Antibody Fv variants against Stage 0 sporulation protein A homolog

Target, Stage 0 sporulation protein A homolog: MKTILYVDDNPLDIELTLEAIKENQILNPIIVANDGLEALAYLKSEGIYAKRKPGNPCMVLLDLKMPRMDGLEFLAIVKKAENYKRIPVILLTSSREESDLIKGYNLGVNAYVVKPLDFLALIEVVKQIGIFWAIINELPSE

Starting Fv, with heavy (HC) and light (LC) chains each numbered sequentially: VH: QITLKESGPTLVKPTQTLTLTCTFSGFFVKYGKNIISWIRQPPGKALEWLASIDDDDDKYYNPSLKSRLTVTKDTSKNQVVLTMTNMDPVDTATYYCAREVDHTFLYWGQGTLVTVSS VL: DIQMTQSPSSLSTSVGDRVTITCRASQDIDDKLAWYQQKPGKAPKLLIYDATRLLSGVASRFSGSGSGTDFTFTISSLQPEDVATYFCQQAYSSSPTFGQGTKLEIK

Predicted starting complex, target first:
Amino acid sequence: MKTILYVDDNPLDIELTLEAIKENQILNPIIVANDGLEALAYLKSEGIYAKRKPGNPCMVLLDLKMPRMDGLEFLAIVKKAENYKRIPVILLTSSREESDLIKGYNLGVNAYVVKPLDFLALIEVVKQIGIFWAIINELPSE
Amino acid sequence: QITLKESGPTLVKPTQTLTLTCTFSGFFVKYGKNIISWIRQPPGKALEWLASIDDDDDKYYNPSLKSRLTVTKDTSKNQVVLTMTNMDPVDTATYYCAREVDHTFLYWGQGTLVTVSS
Amino acid sequence: DIQMTQSPSSLSTSVGDRVTITCRASQDIDDKLAWYQQKPGKAPKLLIYDATRLLSGVASRFSGSGSGTDFTFTISSLQPEDVATYFCQQAYSSSPTFGQGTKLEIK
Repeated sequence: MKTILYVDDNPLDIELTLEAIKENQILNPIIVANDGLEALAYLKSEGIYAKRKPGNPCMVLLDLKMPRMDGLEFLAIVKKAENYKRIPVILLTSSREESDLIKGYNLGVNAYVVKPLDFLALIEVVKQIGIFWAIINELPSE
Repeated sequence: QITLKESGPTLVKPTQTLTLTCTFSGFFVKYGKNIISWIRQPPGKALEWLASIDDDDDKYYNPSLKSRLTVTKDTSKNQVVLTMTNMDPVDTATYYCAREVDHTFLYWGQGTLVTVSS
Repeated sequence: DIQMTQSPSSLSTSVGDRVTITCRASQDIDDKLAWYQQKPGKAPKLLIYDATRLLSGVASRFSGSGSGTDFTFTISSLQPEDVATYFCQQAYSSSPTFGQGTKLEIK
């Protein structure tokens, strides 16, 4: 699928991230999950997602800090599951310093992007990890 | 992406009713509620929140001004309208509309100065 | 209403200097504090929310700290384009309130 799963619980972070994606004319459907439990429910088509057609998102945008199931817990579960371990995960970080620190943990994620979500940085990352084919851009009207 | 613009009279006489329109264009992000708020700023003074309205047509008013304020929306026109009754020279201010998320004002219109004088 | 008391009311300093502005809330507002920049004749611009979180695209010389009732806004090295009025806003209650502002000038 070409759906992006975005996992974050902060209303302001969510608004700012979604505006950055939309400002760069990325048209992919985006599902926002507010914690790791909701994100897993989406992947499994359970709970409020019970009527969802099965299928993995083309990528997960993951902020690490959340109240009920933080991003590290979610990531550990997803990377152990045969059905989900190949889903590309891009971590969203608050700073370059945070990115550098997190890289030292060797979390097995596909990429790190420092907020703000720079269009060129995002496109470069999806090209580097081989998923640029999943991005839906707005086409010129002519 | 999101733009907001205030329109209405720039001069109002004491006791008259002020009507301001906020026209927003572009796209709102559809996650959570889209809340539009009115804030004013008298010259050289602090900002004062007046009213907010959300997608569910729930309305919120500054308690000290509540009896004078009405906020409404017209979704078909992408407009939010503020009405403030019984204007007084102390109400002279720049009036802003803004997009509100989690009680914080992310995007602002340019503002419109409303002068209340005889 | 939650009163926001901001100090100083004005500040004049030199390019490259560290600038510190404080904001005190009349009650505990957790980390629900925003900082805005307003240049003359323009609308306010949000810089910081939730006391410490810098908006995307805002220069890294700006920062915020604090929780509860006492909050601090810092410019680590003042630049000429930072001349503006800065103000805090509590985002804790459904009736947001603002500080009076701090006018920042260059000597």

All structures, and all gains or losses in binding, were computed rather than measured.

Mutant 1. LC Y49R with LC S56E was predicted to bind far worse than the start, which remained the working design. Framework residue LC Tyr49 had rested against target Leu12 and Leu16 and hydrogen-bonded to Asp13, while LC Ser56 in CDR-L2 met target Pro116. The mutant could not be placed reliably. Charges may have suited these nonpolar contacts poorly.

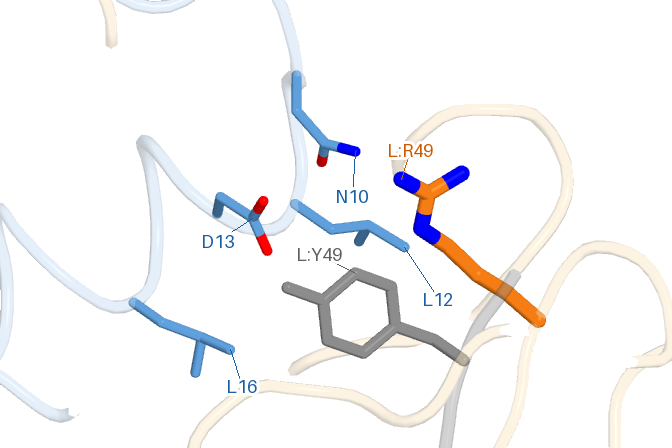
LC Y49R, with the old side chain in gray, the new in orange, and target Asn10, Leu12, Asp13 and Leu16 in blue. Throughout, dashed lines are the polar contacts of just the one model drawn; the text follows the consensus of the predictions, so the two can differ.

Mutant 2. HC V101T was predicted to be severely damaging. This CDR-H3 valine had nestled against target Pro11, Leu12 and Glu15, and no dependable complex emerged with threonine. The two residues are similar in shape, so the likely cost was a hydroxyl where a methyl had packed.

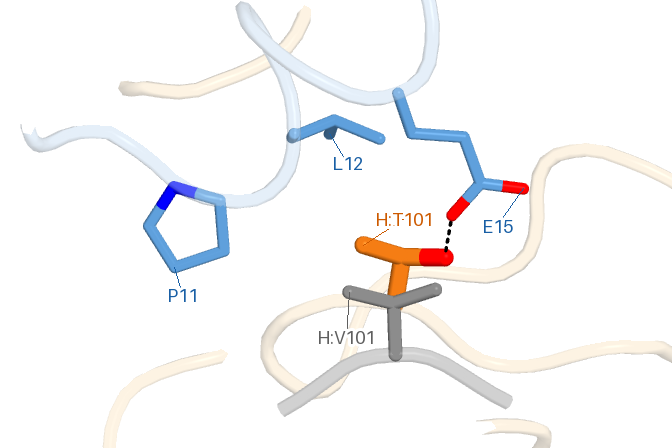
HC V101T with target Pro11, Leu12 and Glu15.

Mutant 3. HC Y31A with LC R53T left predicted binding essentially unchanged and was not kept. In CDR-H1, HC Tyr31 had contacted target Val32, whereas alanine only grazed Leu18. LC Thr53 gave up arginine's salt bridge to target Asp13 but also removed a positive charge near target Lys115. That relief, and a new hydrogen bond from LC Ser56 to target Asp118, may have offset the losses.

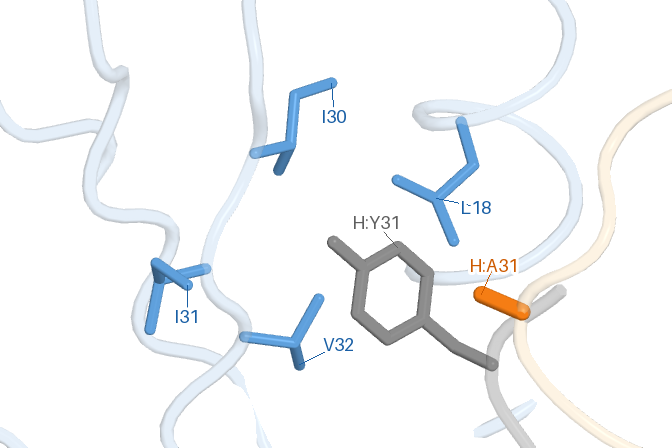
HC Y31A with target Leu18, Ile30, Ile31 and Val32.

Mutant 4. LC R53K improved predicted binding and entered the working design. Lysine preserved the CDR-L2 salt bridge to target Asp13 and added packing against that residue, suggesting a better fit for the slimmer side chain. Its charge still lay near target Lys115, and LC Asp50 now sat close to the like-charged target Asp13.

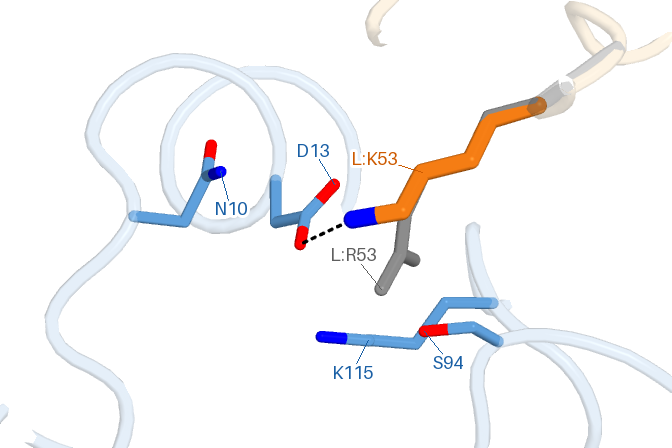
LC R53K with target Asn10, Asp13, Ser94 and Lys115, the old binder overlaid on the new pose.

Mutant 5. The predicted effect of LC K32H was strongly negative. LC Lys32 in CDR-L1 had only brushed target Asn10, yet the mutant had no convincing binding mode. So faint a contact did not explain the loss.

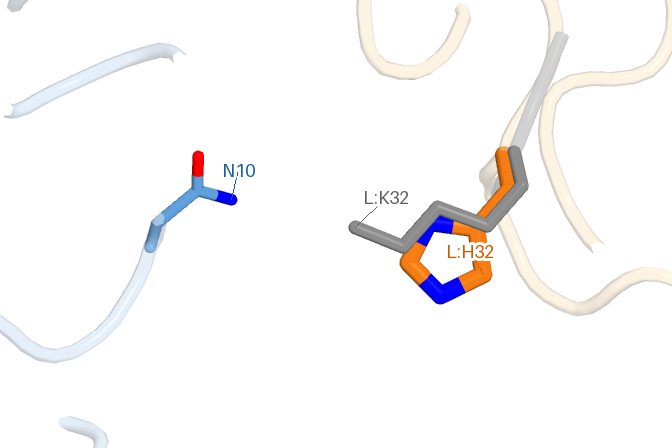
LC K32H overlaid on the earlier pose, with target Asn10.

Mutant 6. HC Y107F with LC Y49R greatly reduced predicted binding. Phenylalanine lacked the hydroxyl of HC Tyr107, a CDR-H3 residue that had touched and hydrogen-bonded to target Glu19, and arginine again replaced the ring beside target Leu12 and Leu16. No reliable complex resulted, and the two effects could not be separated.

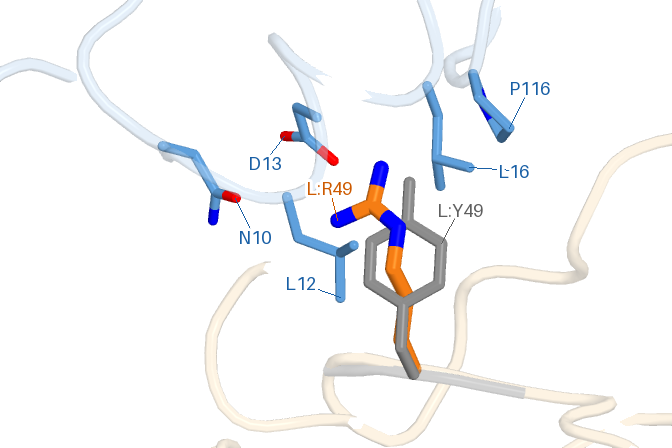
LC Y49R overlaid on the earlier pose, with target Leu12, Asp13, Leu16 and Pro116.

Mutant 7. HC K30G was predicted to bind far worse. HC Lys30 had made only marginal contact with target Glu15, and the mutant's placement was uncertain. Glycine may have loosened CDR-H1, or the positive charge may have mattered near this acidic helix.

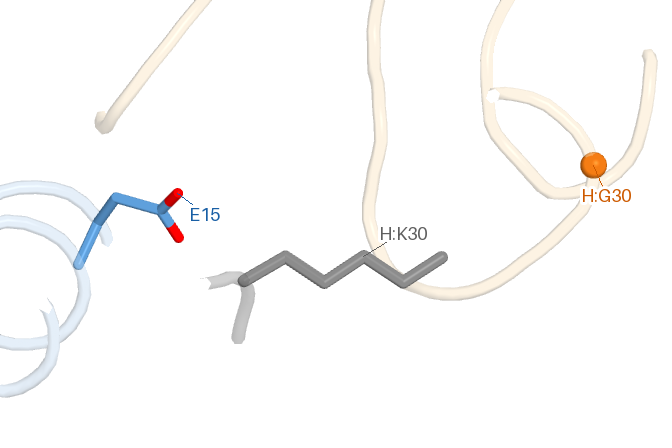
HC K30G overlaid on the earlier pose, with target Glu15.

Mutant 8. HC F27N with HC T104M was predicted to be tolerated but was not adopted. HC Phe27 had just reached target Glu23, and asparagine found no lasting partner, although HC Gln1 now met that glutamate. HC Met104 lay against target Leu12 as threonine had, apparently gaining little from its length.

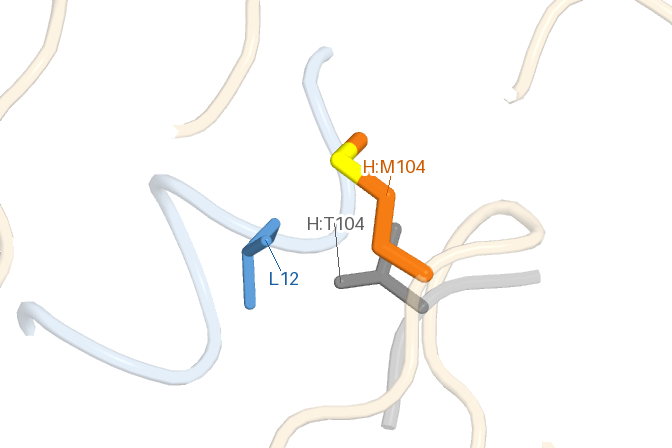
HC T104M with target Leu12.

Mutant 9. Pairing HC F27N with LC Y49L had a strongly negative predicted effect and gave no trustworthy structure. Leucine was hydrophobic but could not reproduce tyrosine's hydrogen bond to target Asp13. Because HC F27N had been tolerated in mutant 8, the LC mutation was the likelier cause.

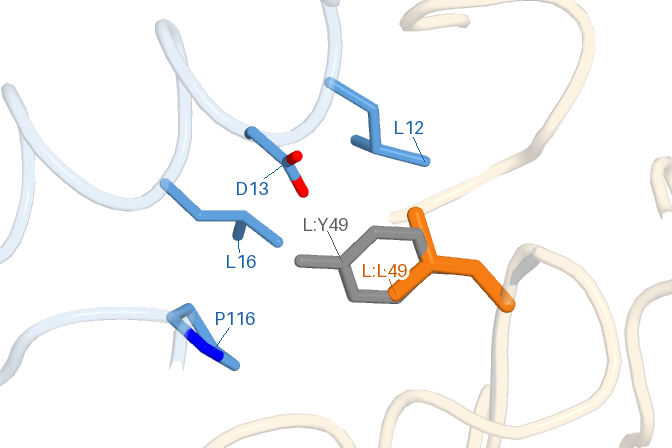
LC Y49L overlaid on the earlier pose, with target Leu12, Asp13, Leu16 and Pro116.

Mutant 10. HC V29N was predicted to be advantageous and was carried forward. The CDR-H1 valine had leaned on target Leu18, Glu19 and Lys22, whereas asparagine packed against Glu15 and hydrogen-bonded to it. An amide donor probably suited this acidic surface, outweighing the lost contact between HC Leu106 and target Leu12. HC Tyr31 also gained contact with target Leu18.

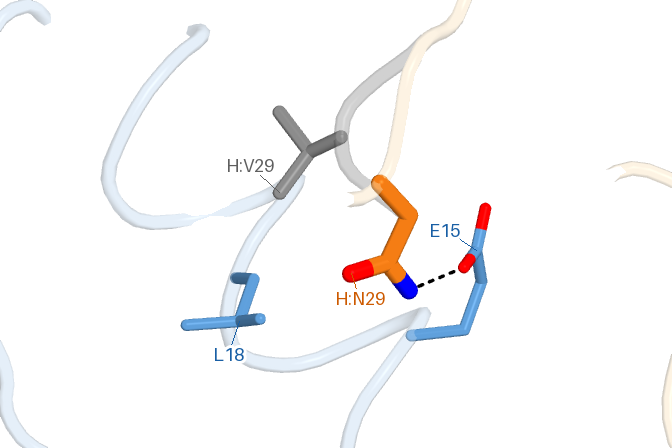
HC V29N with target Glu15 and Leu18, the old binder overlaid on the new pose.

Mutant 11. With HC Y31M, predicted binding was reduced. Methionine reached target Leu18 and Val32 as tyrosine had, but HC Asn29 no longer packed against target Glu15. A rigid ring may have covered this patch better than a flexible chain.

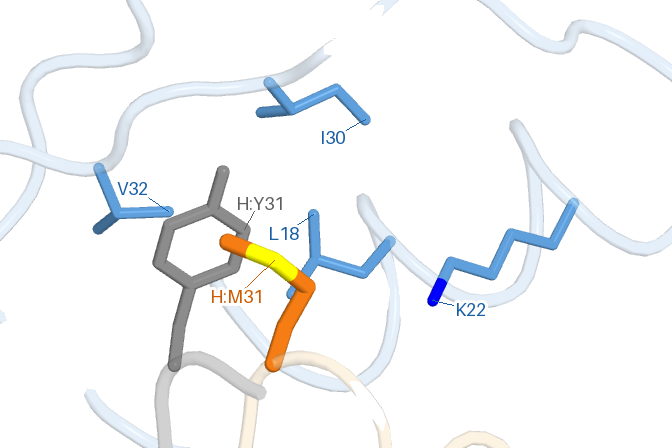
HC Y31M with target Leu18, Lys22, Ile30 and Val32, the old binder overlaid on the new pose.

Mutant 12. LC L54P had a neutral predicted effect and was not retained. Both residues only skimmed target Pro116, consistent with a peripheral CDR-L2 position. Elsewhere, HC Asp102 gained packing with target Leu12, while HC Asn29 lost its packing with target Glu15.

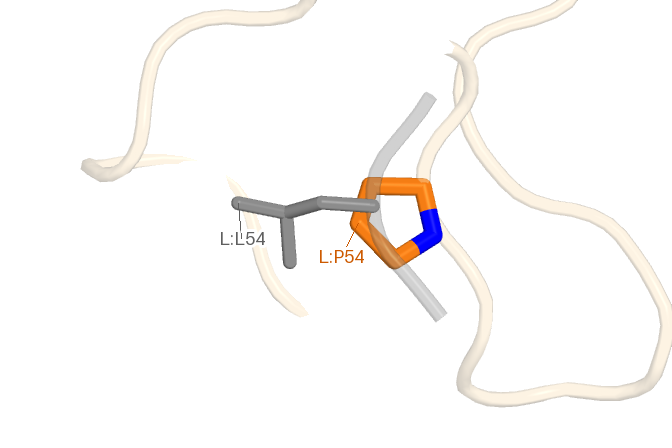
LC L54P, with no target residue near enough to draw.

Mutant 13. HC G32N with LC K32R was predicted to bind better and became the working design. Where glycine had made no stable contact, HC Asn32 lay against target Pro11 and hydrogen-bonded to its backbone and to Glu15. HC Tyr31 also gained a bond to the backbone of target Val32. LC Arg32 merely traded a faint touch on target Asn10 for one on Leu12. The contacts pointed to the HC mutation, though neither was tried alone.

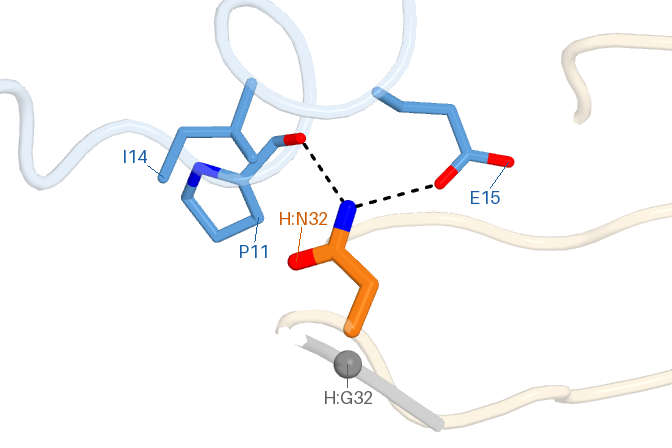
HC G32N with target Pro11, Ile14 and Glu15.

Mutant 14. The reversions HC N29V and HC N32G sharply reduced predicted binding. Valine packed along target Glu15, Leu18 and Glu19, but both positions lost their hydrogen bonds, as did HC Tyr31 with target Val32. LC Arg32 remained, which supported the value of the asparagines as a pair.

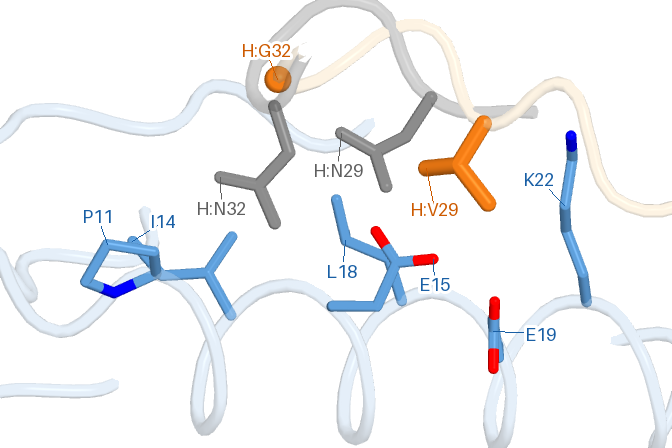
HC N29V and HC N32G with target Pro11, Glu15, Leu18 and Glu19.

Mutant 15. LC Y49I alone was predicted to be highly damaging. Isoleucine still met target Leu12 but lost tyrosine's contacts with Leu16 and Pro116 and its hydrogen bond to Asp13. The position appeared to need tyrosine's reach and polar tip as well as hydrophobicity.

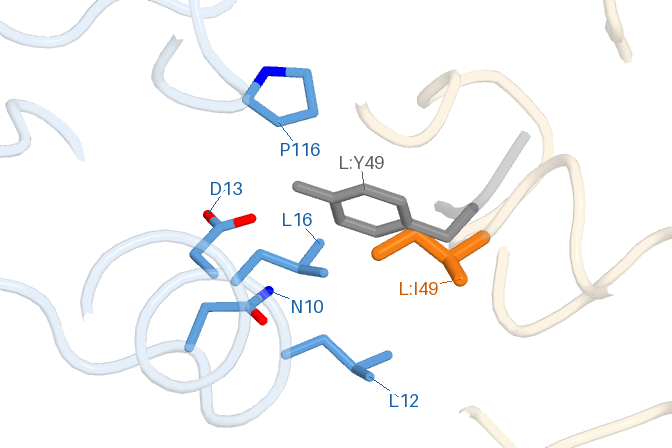
LC Y49I with target Leu12, Asp13, Leu16 and Pro116.

Mutant 16. After LC L54I, predicted binding was about the same, and the working design stood. Like leucine, isoleucine scarcely reached target Pro116, again suggesting that little depended on this side chain.

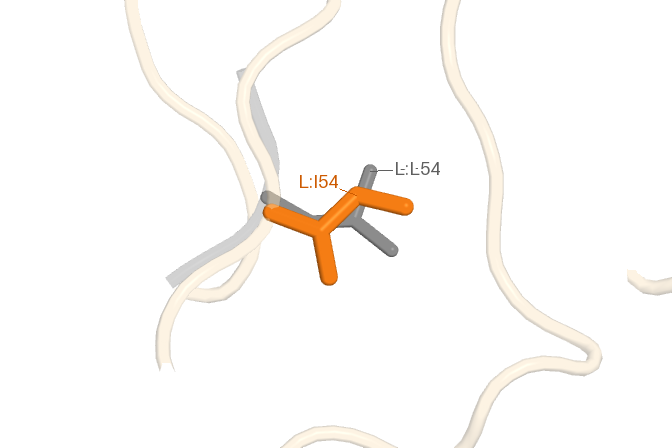
LC L54I, with no target residue within drawing range.

Mutant 17. HC N32Y with HC V101Y was predicted to bind worse. HC Tyr32 contacted target Pro11, Ile14 and Glu15, keeping the hydrogen bond to Glu15 but not the one to the Pro11 backbone. HC Tyr101 retained valine's partners. Target Glu15 gained a bond from HC Tyr107 but lost its salt bridge with HC Arg99 and its bond with HC Asn29, so the larger rings may have crowded this polar network.

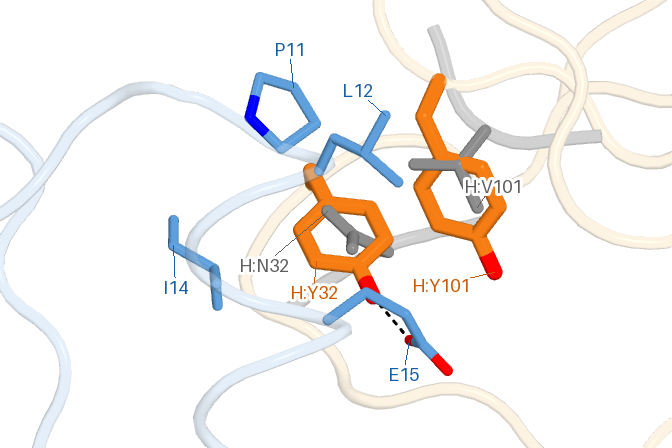
HC N32Y and HC V101Y with target Pro11, Leu12, Ile14 and Glu15.

The best design overall was mutant 13, carrying HC V29N, HC G32N, LC K32R and LC R53K. It was predicted to bind far better than the start, with moderate confidence in the modelled interface.

Final sequences: VH: QITLKESGPTLVKPTQTLTLTCTFSGFFNKYNKNIISWIRQPPGKALEWLASIDDDDDKYYNPSLKSRLTVTKDTSKNQVVLTMTNMDPVDTATYYCAREVDHTFLYWGQGTLVTVSS VL: DIQMTQSPSSLSTSVGDRVTITCRASQDIDDRLAWYQQKPGKAPKLLIYDATKLLSGVASRFSGSGSGTDFTFTISSLQPEDVATYFCQQAYSSSPTFGQGTKLEIK

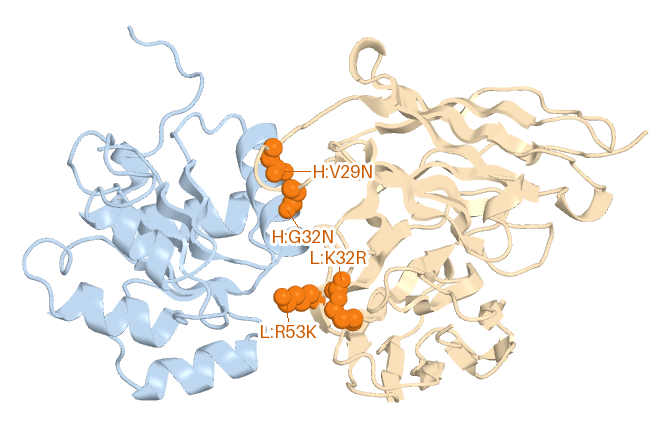
The final complex, with the target pale blue, the binder pale orange and side chains that differ from the start as orange spheres.

The predictions favored a binder that covered the target helix's nonpolar Pro11, Leu12, Leu16 and Leu18 while pairing with its acids. Target Glu15 was best served by compact amides at HC 29 and 32 alongside HC Arg99, target Asp13 by LC Tyr49 and LC Lys53, and target Glu19 by HC Tyr107. For packing, they favored tyrosine at LC 49 and HC 31 and a small nonpolar valine at HC 101, while HC 27, HC 104 and LC 54 appeared more permissive. They argued against replacing LC Tyr49, putting threonine at HC 101, or placing bulky rings at HC 32 and 101 together. Glycine at HC 30 and histidine at LC 32 were also disfavored, although the lysines they replaced made little direct contact.